Researcher: The target is the C-terminal domain of the probable glutathione S-transferase gst-36 from Caenorhabditis elegans.

Target sequence: NAVDCARLDMIAEVIQEFMSSSGMGKFSRVLLGMIQANKEQFFKENVLPDVEKYAPIVEKFLLENGNNGLLLGDRETWVDVFAAESFSKLIDYGSPDALDAYPHILALINRVFNHPNIKKYVSQRKATPA

Starting nanobody, numbered sequentially: QVKLEESGGGSVQTGGSLRLTCAASGRTSDIGAMGWFRQAPGKEREFVSGIIFYRGRTGYADSVKGRFTISRDNAKNTVDLQMNSLKPEDTAIYYCAAADTFSGKFFRPEFAYWGQGTQVTVSS

Predicted starting complex, target first:
């Protein structure tokens, strides 16, 4: 319905804003050597501040949806996959403890990557660095 | 609740092999990691091997690297420990353990669910 569509768009916009933020938006280029920087230092000094800005918002969306492991409704939607793929880069390419303060985001990542249908969908799209 | 059942323990000679299996049942949807611990008489329980369900990341104690292999079967909710080149020092009760995604840290989970244990005995 219209309320669900508007909420879905809002959730997607927050995730997109995170992925295009000043630190996170450069992360893939630092990882690929296109921006000359110490990768560990760049992550701590530039990426984590963006995580601290956006991750609490996404965590709150998860809590507000009845704490059912999803961002919206009672069935997985594309924003769940988008969030899981976006935030998983932090633990894959940043540090394993990057999301320790956001257990509901971690649960979403675990759910999306281990759900049979979502694993198949994700594997067909081939993973790419940020 | 999560229930864990170990199987596959027993007695073997030095150099032999055993395969342990842990089956998880009950409320398993939030389980994010499973692993094996062991306890020899008079010693503290020690980590042997674990698997983080996210991307299948495995870990091993230094004493078993290259000899033991942990694997997971998603469809059956089971985790296996293949133990090769067994030594008398591997003699212990082996416990299966599991952690949900909210216990401890994602890649350093705190194991809250435990099996009853299965005896592994390695003779000279």

Modeller: All structures and binding outcomes here are computed predictions, not measurements.

Researcher: What happens with Y to R at position 54 and R to L at position 57, in the binder's CDR2?

Modeller: Predicted affinity is much lower, and the mutant has no reliable pose. The original Y54 packs against target I91, D92, I109 and F113 and hydrogen-bonds to D92, while R57 makes no lasting contact. Losing the ring may be responsible, but the mutations aren't separated.

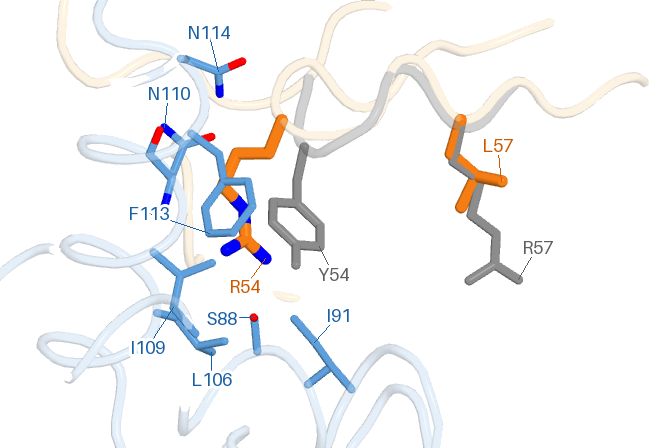
Y to R at 54 and R to L at 57, overlaid on the parent's pose near target I91, I109 and F113, with old side chains gray, new ones orange and target residues blue. These views use one predicted model apiece and draw its polar contacts as dashes; the text follows the consensus of the predictions, so the two can differ.

Researcher: And S to A at position 103, in CDR3?

Modeller: The calculation strongly disfavors it and finds no dependable pose. S103 has no stable target contact in the parent, so contacts don't explain this.

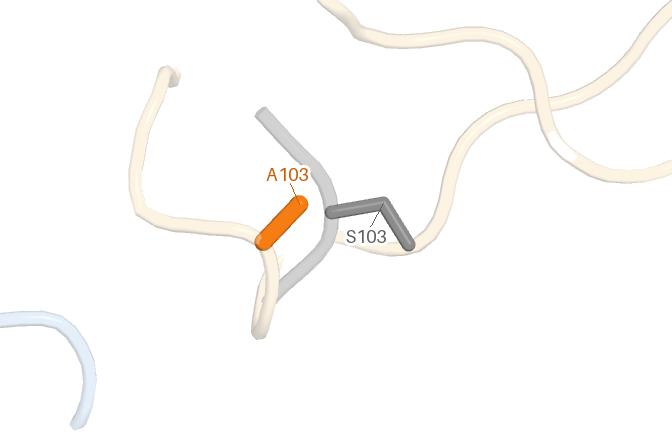
S to A at 103, with no target residue close enough to draw.

Researcher: What about F to R at position 102?

Modeller: It is expected to hurt badly. The parent's CDR3 ring rests on target P103, H104 and A107, and the mutant cannot be placed confidently. A flexible, charged side chain probably suits that largely nonpolar patch poorly.

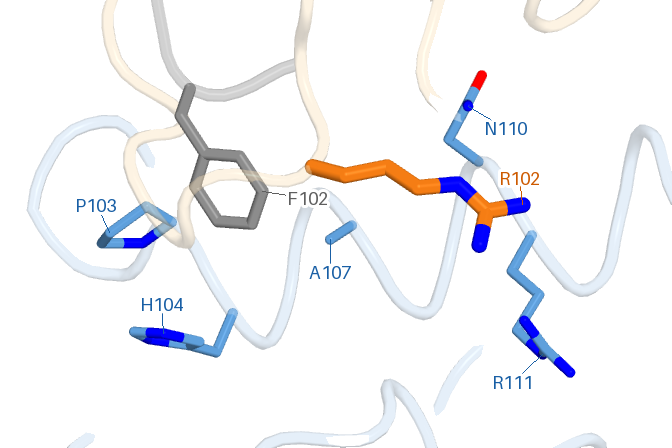
F to R at 102, overlaid on the parent's pose beside target P103, H104 and A107.

Researcher: Next, S to F at position 29 in CDR1, with P to I at position 109 in CDR3?

Modeller: Predicted affinity is much higher, and this becomes the parent. Neither old residue has a steady contact, nor does the binder's new I109. F29, however, packs against target R111, H115 and I118, with a backbone hydrogen bond to H115. The pose also shifts: binder F102 leaves target P103 and H104 for I91 and L106, and binder T101 trades packing on N110 for a hydrogen bond to P103's backbone. Added contact or altered loop shape could be responsible, so neither mutation gets sole credit.

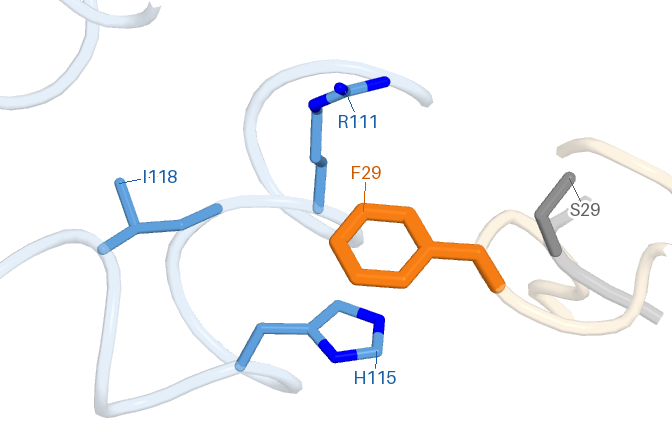
S to F at 29, with target R111, H115 and I118.

Researcher: How does G to S at position 104, in CDR3, fare?

Modeller: The predicted effect is positive, and it carries forward. Serine keeps glycine's backbone hydrogen bond to target D100, adds a side-chain bond to it, and packs against P96 and D97. A small hydroxyl seems to suit this acidic loop, outweighing the lost salt bridge between binder K105 and target D97.

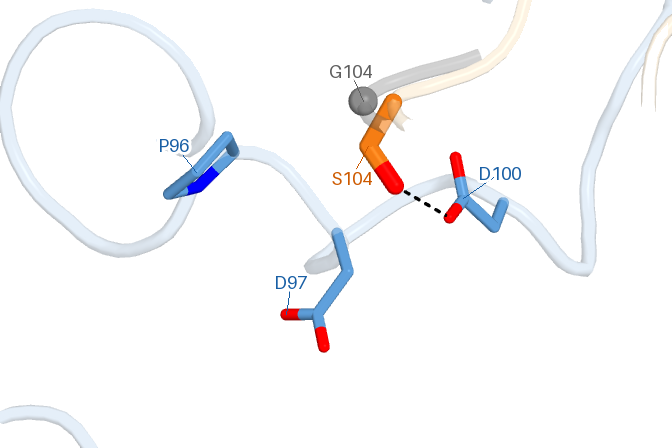
G to S at 104, with target P96, D97 and D100.

Researcher: Now G to A at position 32 in CDR1, and D to L at position 100 in CDR3?

Modeller: The pair is favored by the calculation and joins the parent. A32 packs against target N110, which glycine only grazes. The binder's residue 100 just brushes target A107 either way, while its neighbor T101 gains packing on P103. A snugger fit or the removed charge might account for the gain.

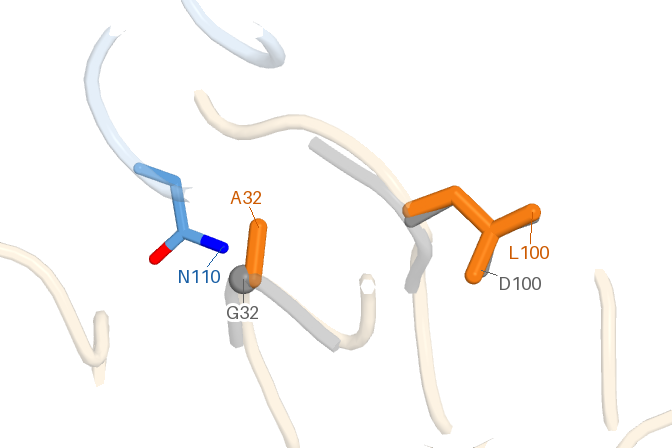
G to A at 32 and D to L at 100, with target N110.

Researcher: What of L to F at position 100 with F to Y at position 102?

Modeller: Predicted affinity is lower. F100 still only skims target A107. Y102 hydrogen-bonds to the backbone of target L106 and packs there, but loses phenylalanine's contacts with I91 and N110. Binder T101 loses its bonds to the P103 and A107 backbones, suggesting the loop sits less well.

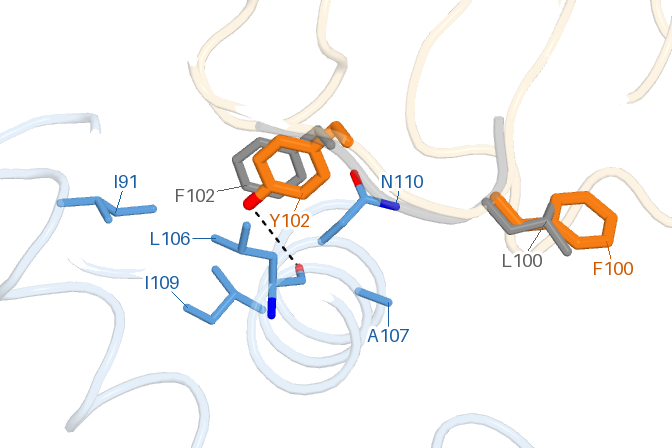
L to F at 100 and F to Y at 102, with target I91, L106, A107 and N110.

Researcher: And S to I at position 104?

Modeller: The predicted effect is strongly negative. Isoleucine retains packing on target P96 but loses D97 and the hydrogen bonds to D100. Binder T101 also leaves target A107, and K105's restored salt bridge doesn't compensate. The branched, nonpolar group probably cannot sit where the hydroxyl does.

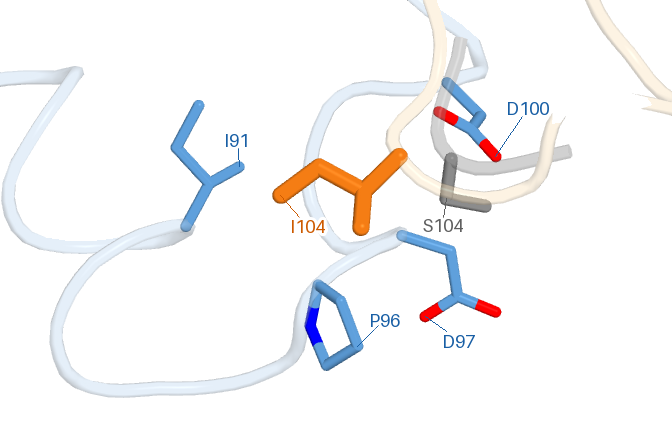
S to I at 104, with target P96, D97 and D100.

Researcher: Suppose we take F to M at position 102 and S to R at position 104?

Modeller: That is heavily disfavored by the calculation. M102 keeps target L106 and N110 but loses I91. R104 reaches I91 and forms a salt bridge with target D92, giving up the bonds to D100. Binder A32 and T101 lose contacts too, so the new charge pairing apparently cannot replace the original fit.

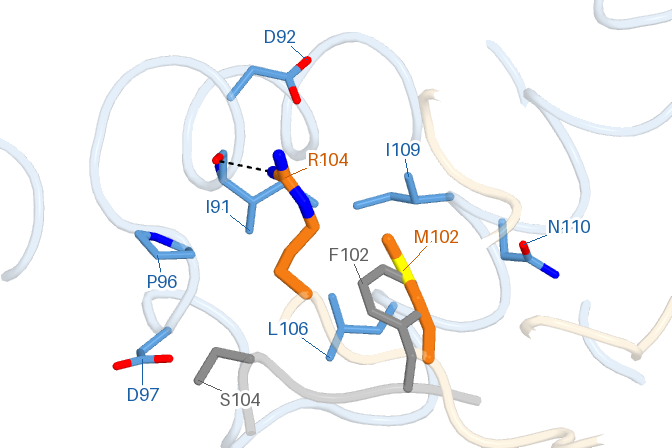
F to M at 102 and S to R at 104, with target I91, D92, P96 and L106.

Researcher: What does D to L at position 30, in CDR1, do?

Modeller: Predicted affinity is about the same, so the parent stays. A salt bridge with target R111 gives way to packing on that residue, and binder F29 loses I118. The charge pair seems replaceable.

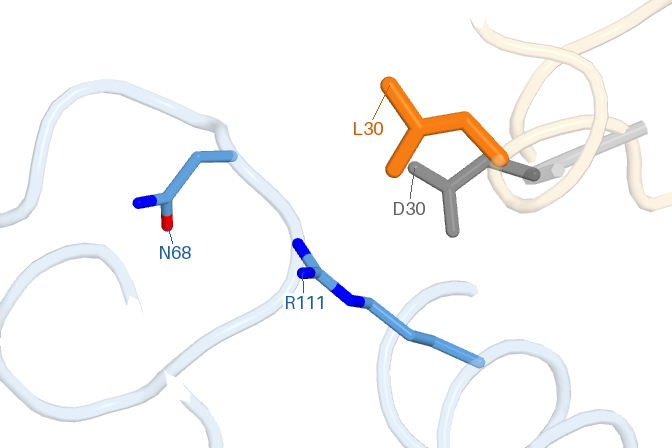
D to L at 30, with target N68 and R111.

Researcher: And L to W at position 100?

Modeller: The predicted effect is neutral, and leucine stays. Tryptophan covers target P103, H104 and A107, where leucine hardly reaches A107, and binder R55 gains packing on F113. More contact need not mean higher predicted affinity.

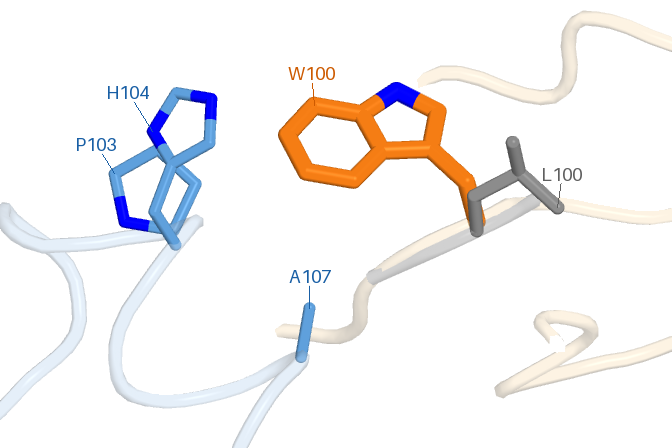
L to W at 100, with target P103, H104 and A107.

Researcher: How about F to N at position 29 with S to I at position 104?

Modeller: Together they are expected to hurt greatly. No credible pose emerges to replace the parent's contacts around target H115 and D100. Isoleucine at 104 is already strongly disfavored alone, so this says little about asparagine.

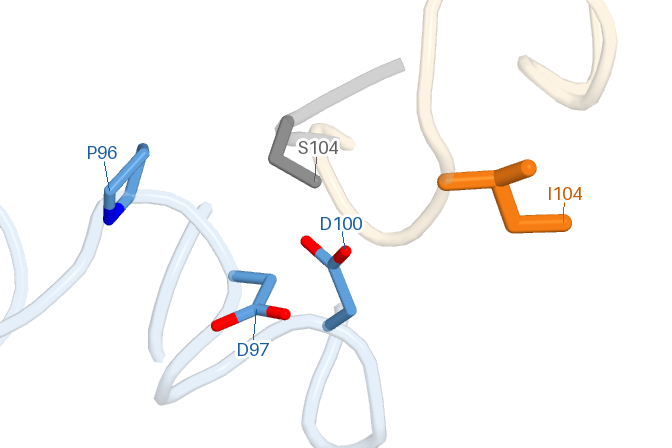
S to I at 104, overlaid on the parent's pose near target P96, D97 and D100.

Researcher: Then F to K at position 29 and F to I at position 102?

Modeller: Predicted affinity is far lower, with the pose left uncertain. Lysine near target R111 might be repelled, and isoleucine might not fill the ring's place against I91, L106 and N110. Either could be responsible.

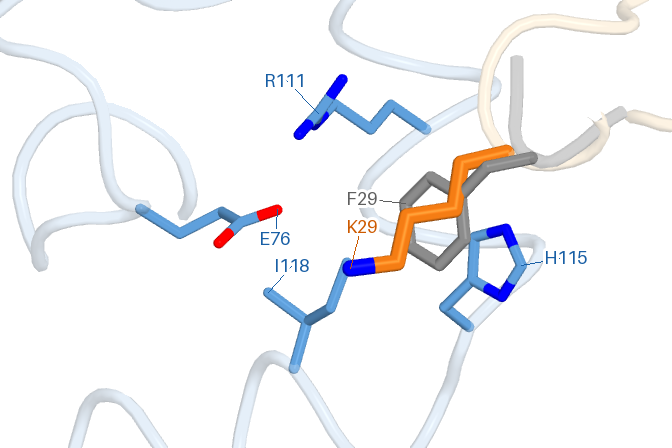
F to K at 29, with target E76, R111, H115 and I118.

Researcher: What about Y to R at position 54 by itself?

Modeller: The calculation disfavors it sharply. Arginine forms a salt bridge with target D92 and keeps I109, but loses tyrosine's packing on I91 and F113. This site seems to need the ring's nonpolar surface more than a complementary charge.

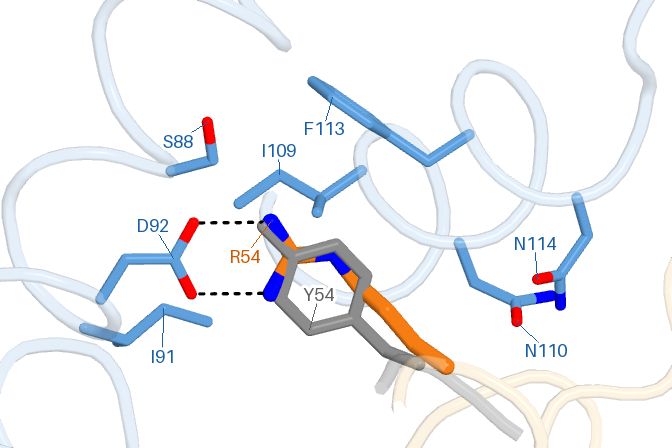
Y to R at 54, with target I91, D92, I109 and F113.

Researcher: And F to D at position 29 with D to E at position 30?

Modeller: Predicted affinity is essentially unchanged, and the parent is retained. D29 loses the ring's packing but keeps the backbone hydrogen bond to target H115, while E30 preserves the R111 salt bridge. The ring therefore looks dispensable, at least in this acidic pairing.

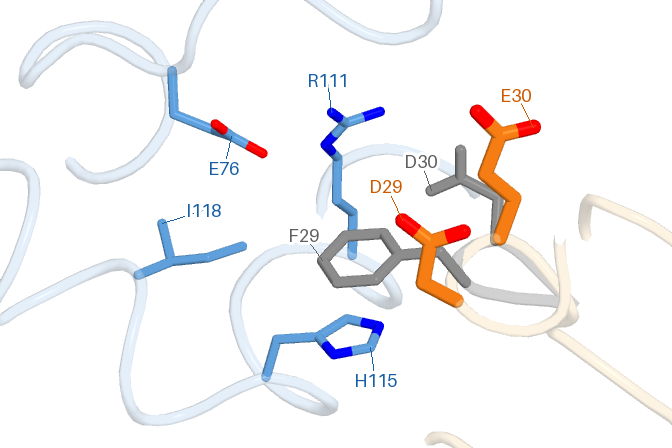
F to D at 29 and D to E at 30, with target R111, H115 and I118.

Researcher: What comes of F to L at position 102 and S to N at position 104?

Modeller: The predicted effect is very negative, and no trustworthy pose results. The mutant removes both the ring against target I91 and L106 and the hydroxyl bonded to D100, and their shares cannot be separated.

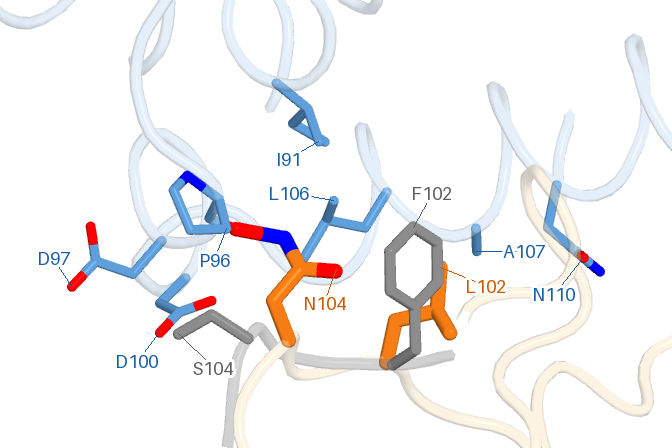
F to L at 102 and S to N at 104, with target I91, D100 and L106.

Researcher: Take L to D at position 100 and S to P at position 104?

Modeller: Predicted affinity is markedly lower. The restored aspartate makes no lasting contact. Proline, lacking both a hydroxyl and a backbone NH, keeps only target P96 and loses the bonds to target D100, a plausible cause. Binder A32 and T101 also lose contacts, though K105 gains P96 and D97.

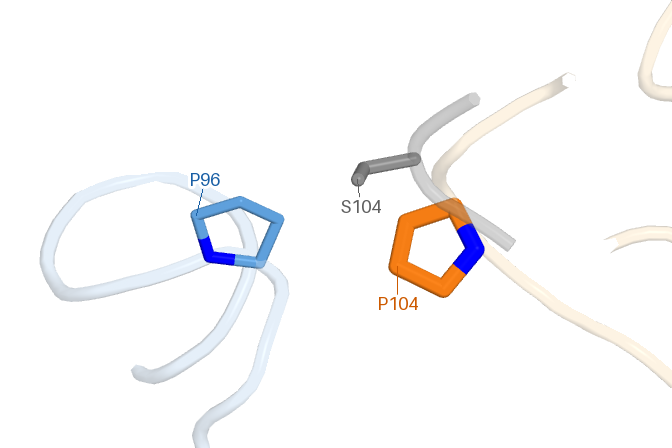
S to P at 104 beside target P96, with the parent overlaid on the mutant's pose.

Researcher: And F to W at position 102 with S to Q at position 104?

Modeller: They are expected to hurt substantially. W102 keeps target I91 and L106, swaps N110 for I109, and hydrogen-bonds to L106's backbone. Q104 packs on I91 and P96 but loses the bonds to D100. Binder Y54 leaves I91 and T101 leaves A107, suggesting that the larger side chains displace other contacts.

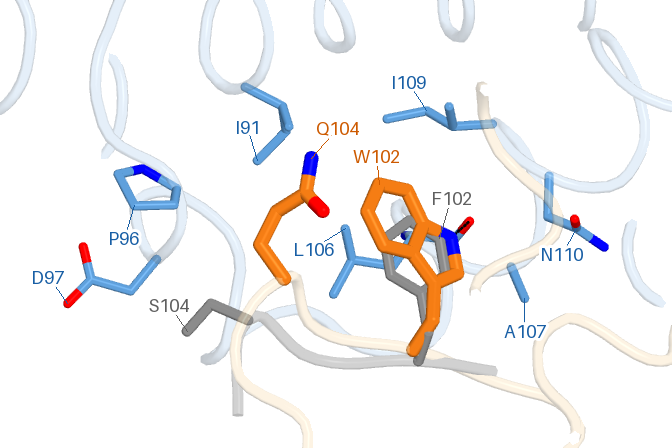
F to W at 102 and S to Q at 104, with target I91, P96, L106 and I109.

Researcher: Which design is best overall?

Modeller: The parent carrying F29, A32, L100, S104 and I109, with a confidently modelled interface and far higher predicted affinity than the start.

Final sequence: QVKLEESGGGSVQTGGSLRLTCAASGRTFDIAAMGWFRQAPGKEREFVSGIIFYRGRTGYADSVKGRFTISRDNAKNTVDLQMNSLKPEDTAIYYCAAALTFSSKFFRIEFAYWGQGTQVTVSS

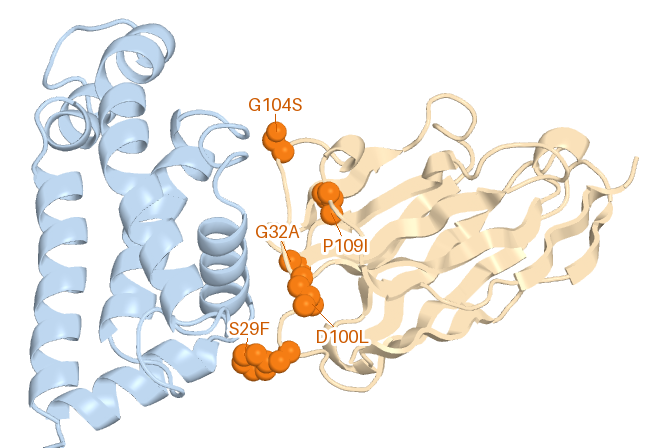
The final complex, with the target pale blue, the binder pale orange and side chains that differ from the start as orange spheres.

Researcher: What does this target want from a binder?

Modeller: The predictions favor aromatic rings on its helical face: binder Y54 against I91, I109 and F113, bonding to D92, and F102 against I91, L106 and N110. They favor small polar residues in CDR3, with binder S103 and S104 bonding to target D100, and T101 to the backbones of P103 and A107. In CDR1, binder A32 fits against target N110 and residue 29's backbone bonds to H115, while side chains at 29 and 30 have some latitude, as does 100 in CDR3.

The calculations argue against arginine at 54, and against replacing F102 or enlarging S104, although most of those mutations come in pairs. New salt bridges don't make up for lost ring packing or the lost hydrogen bonds to target D100.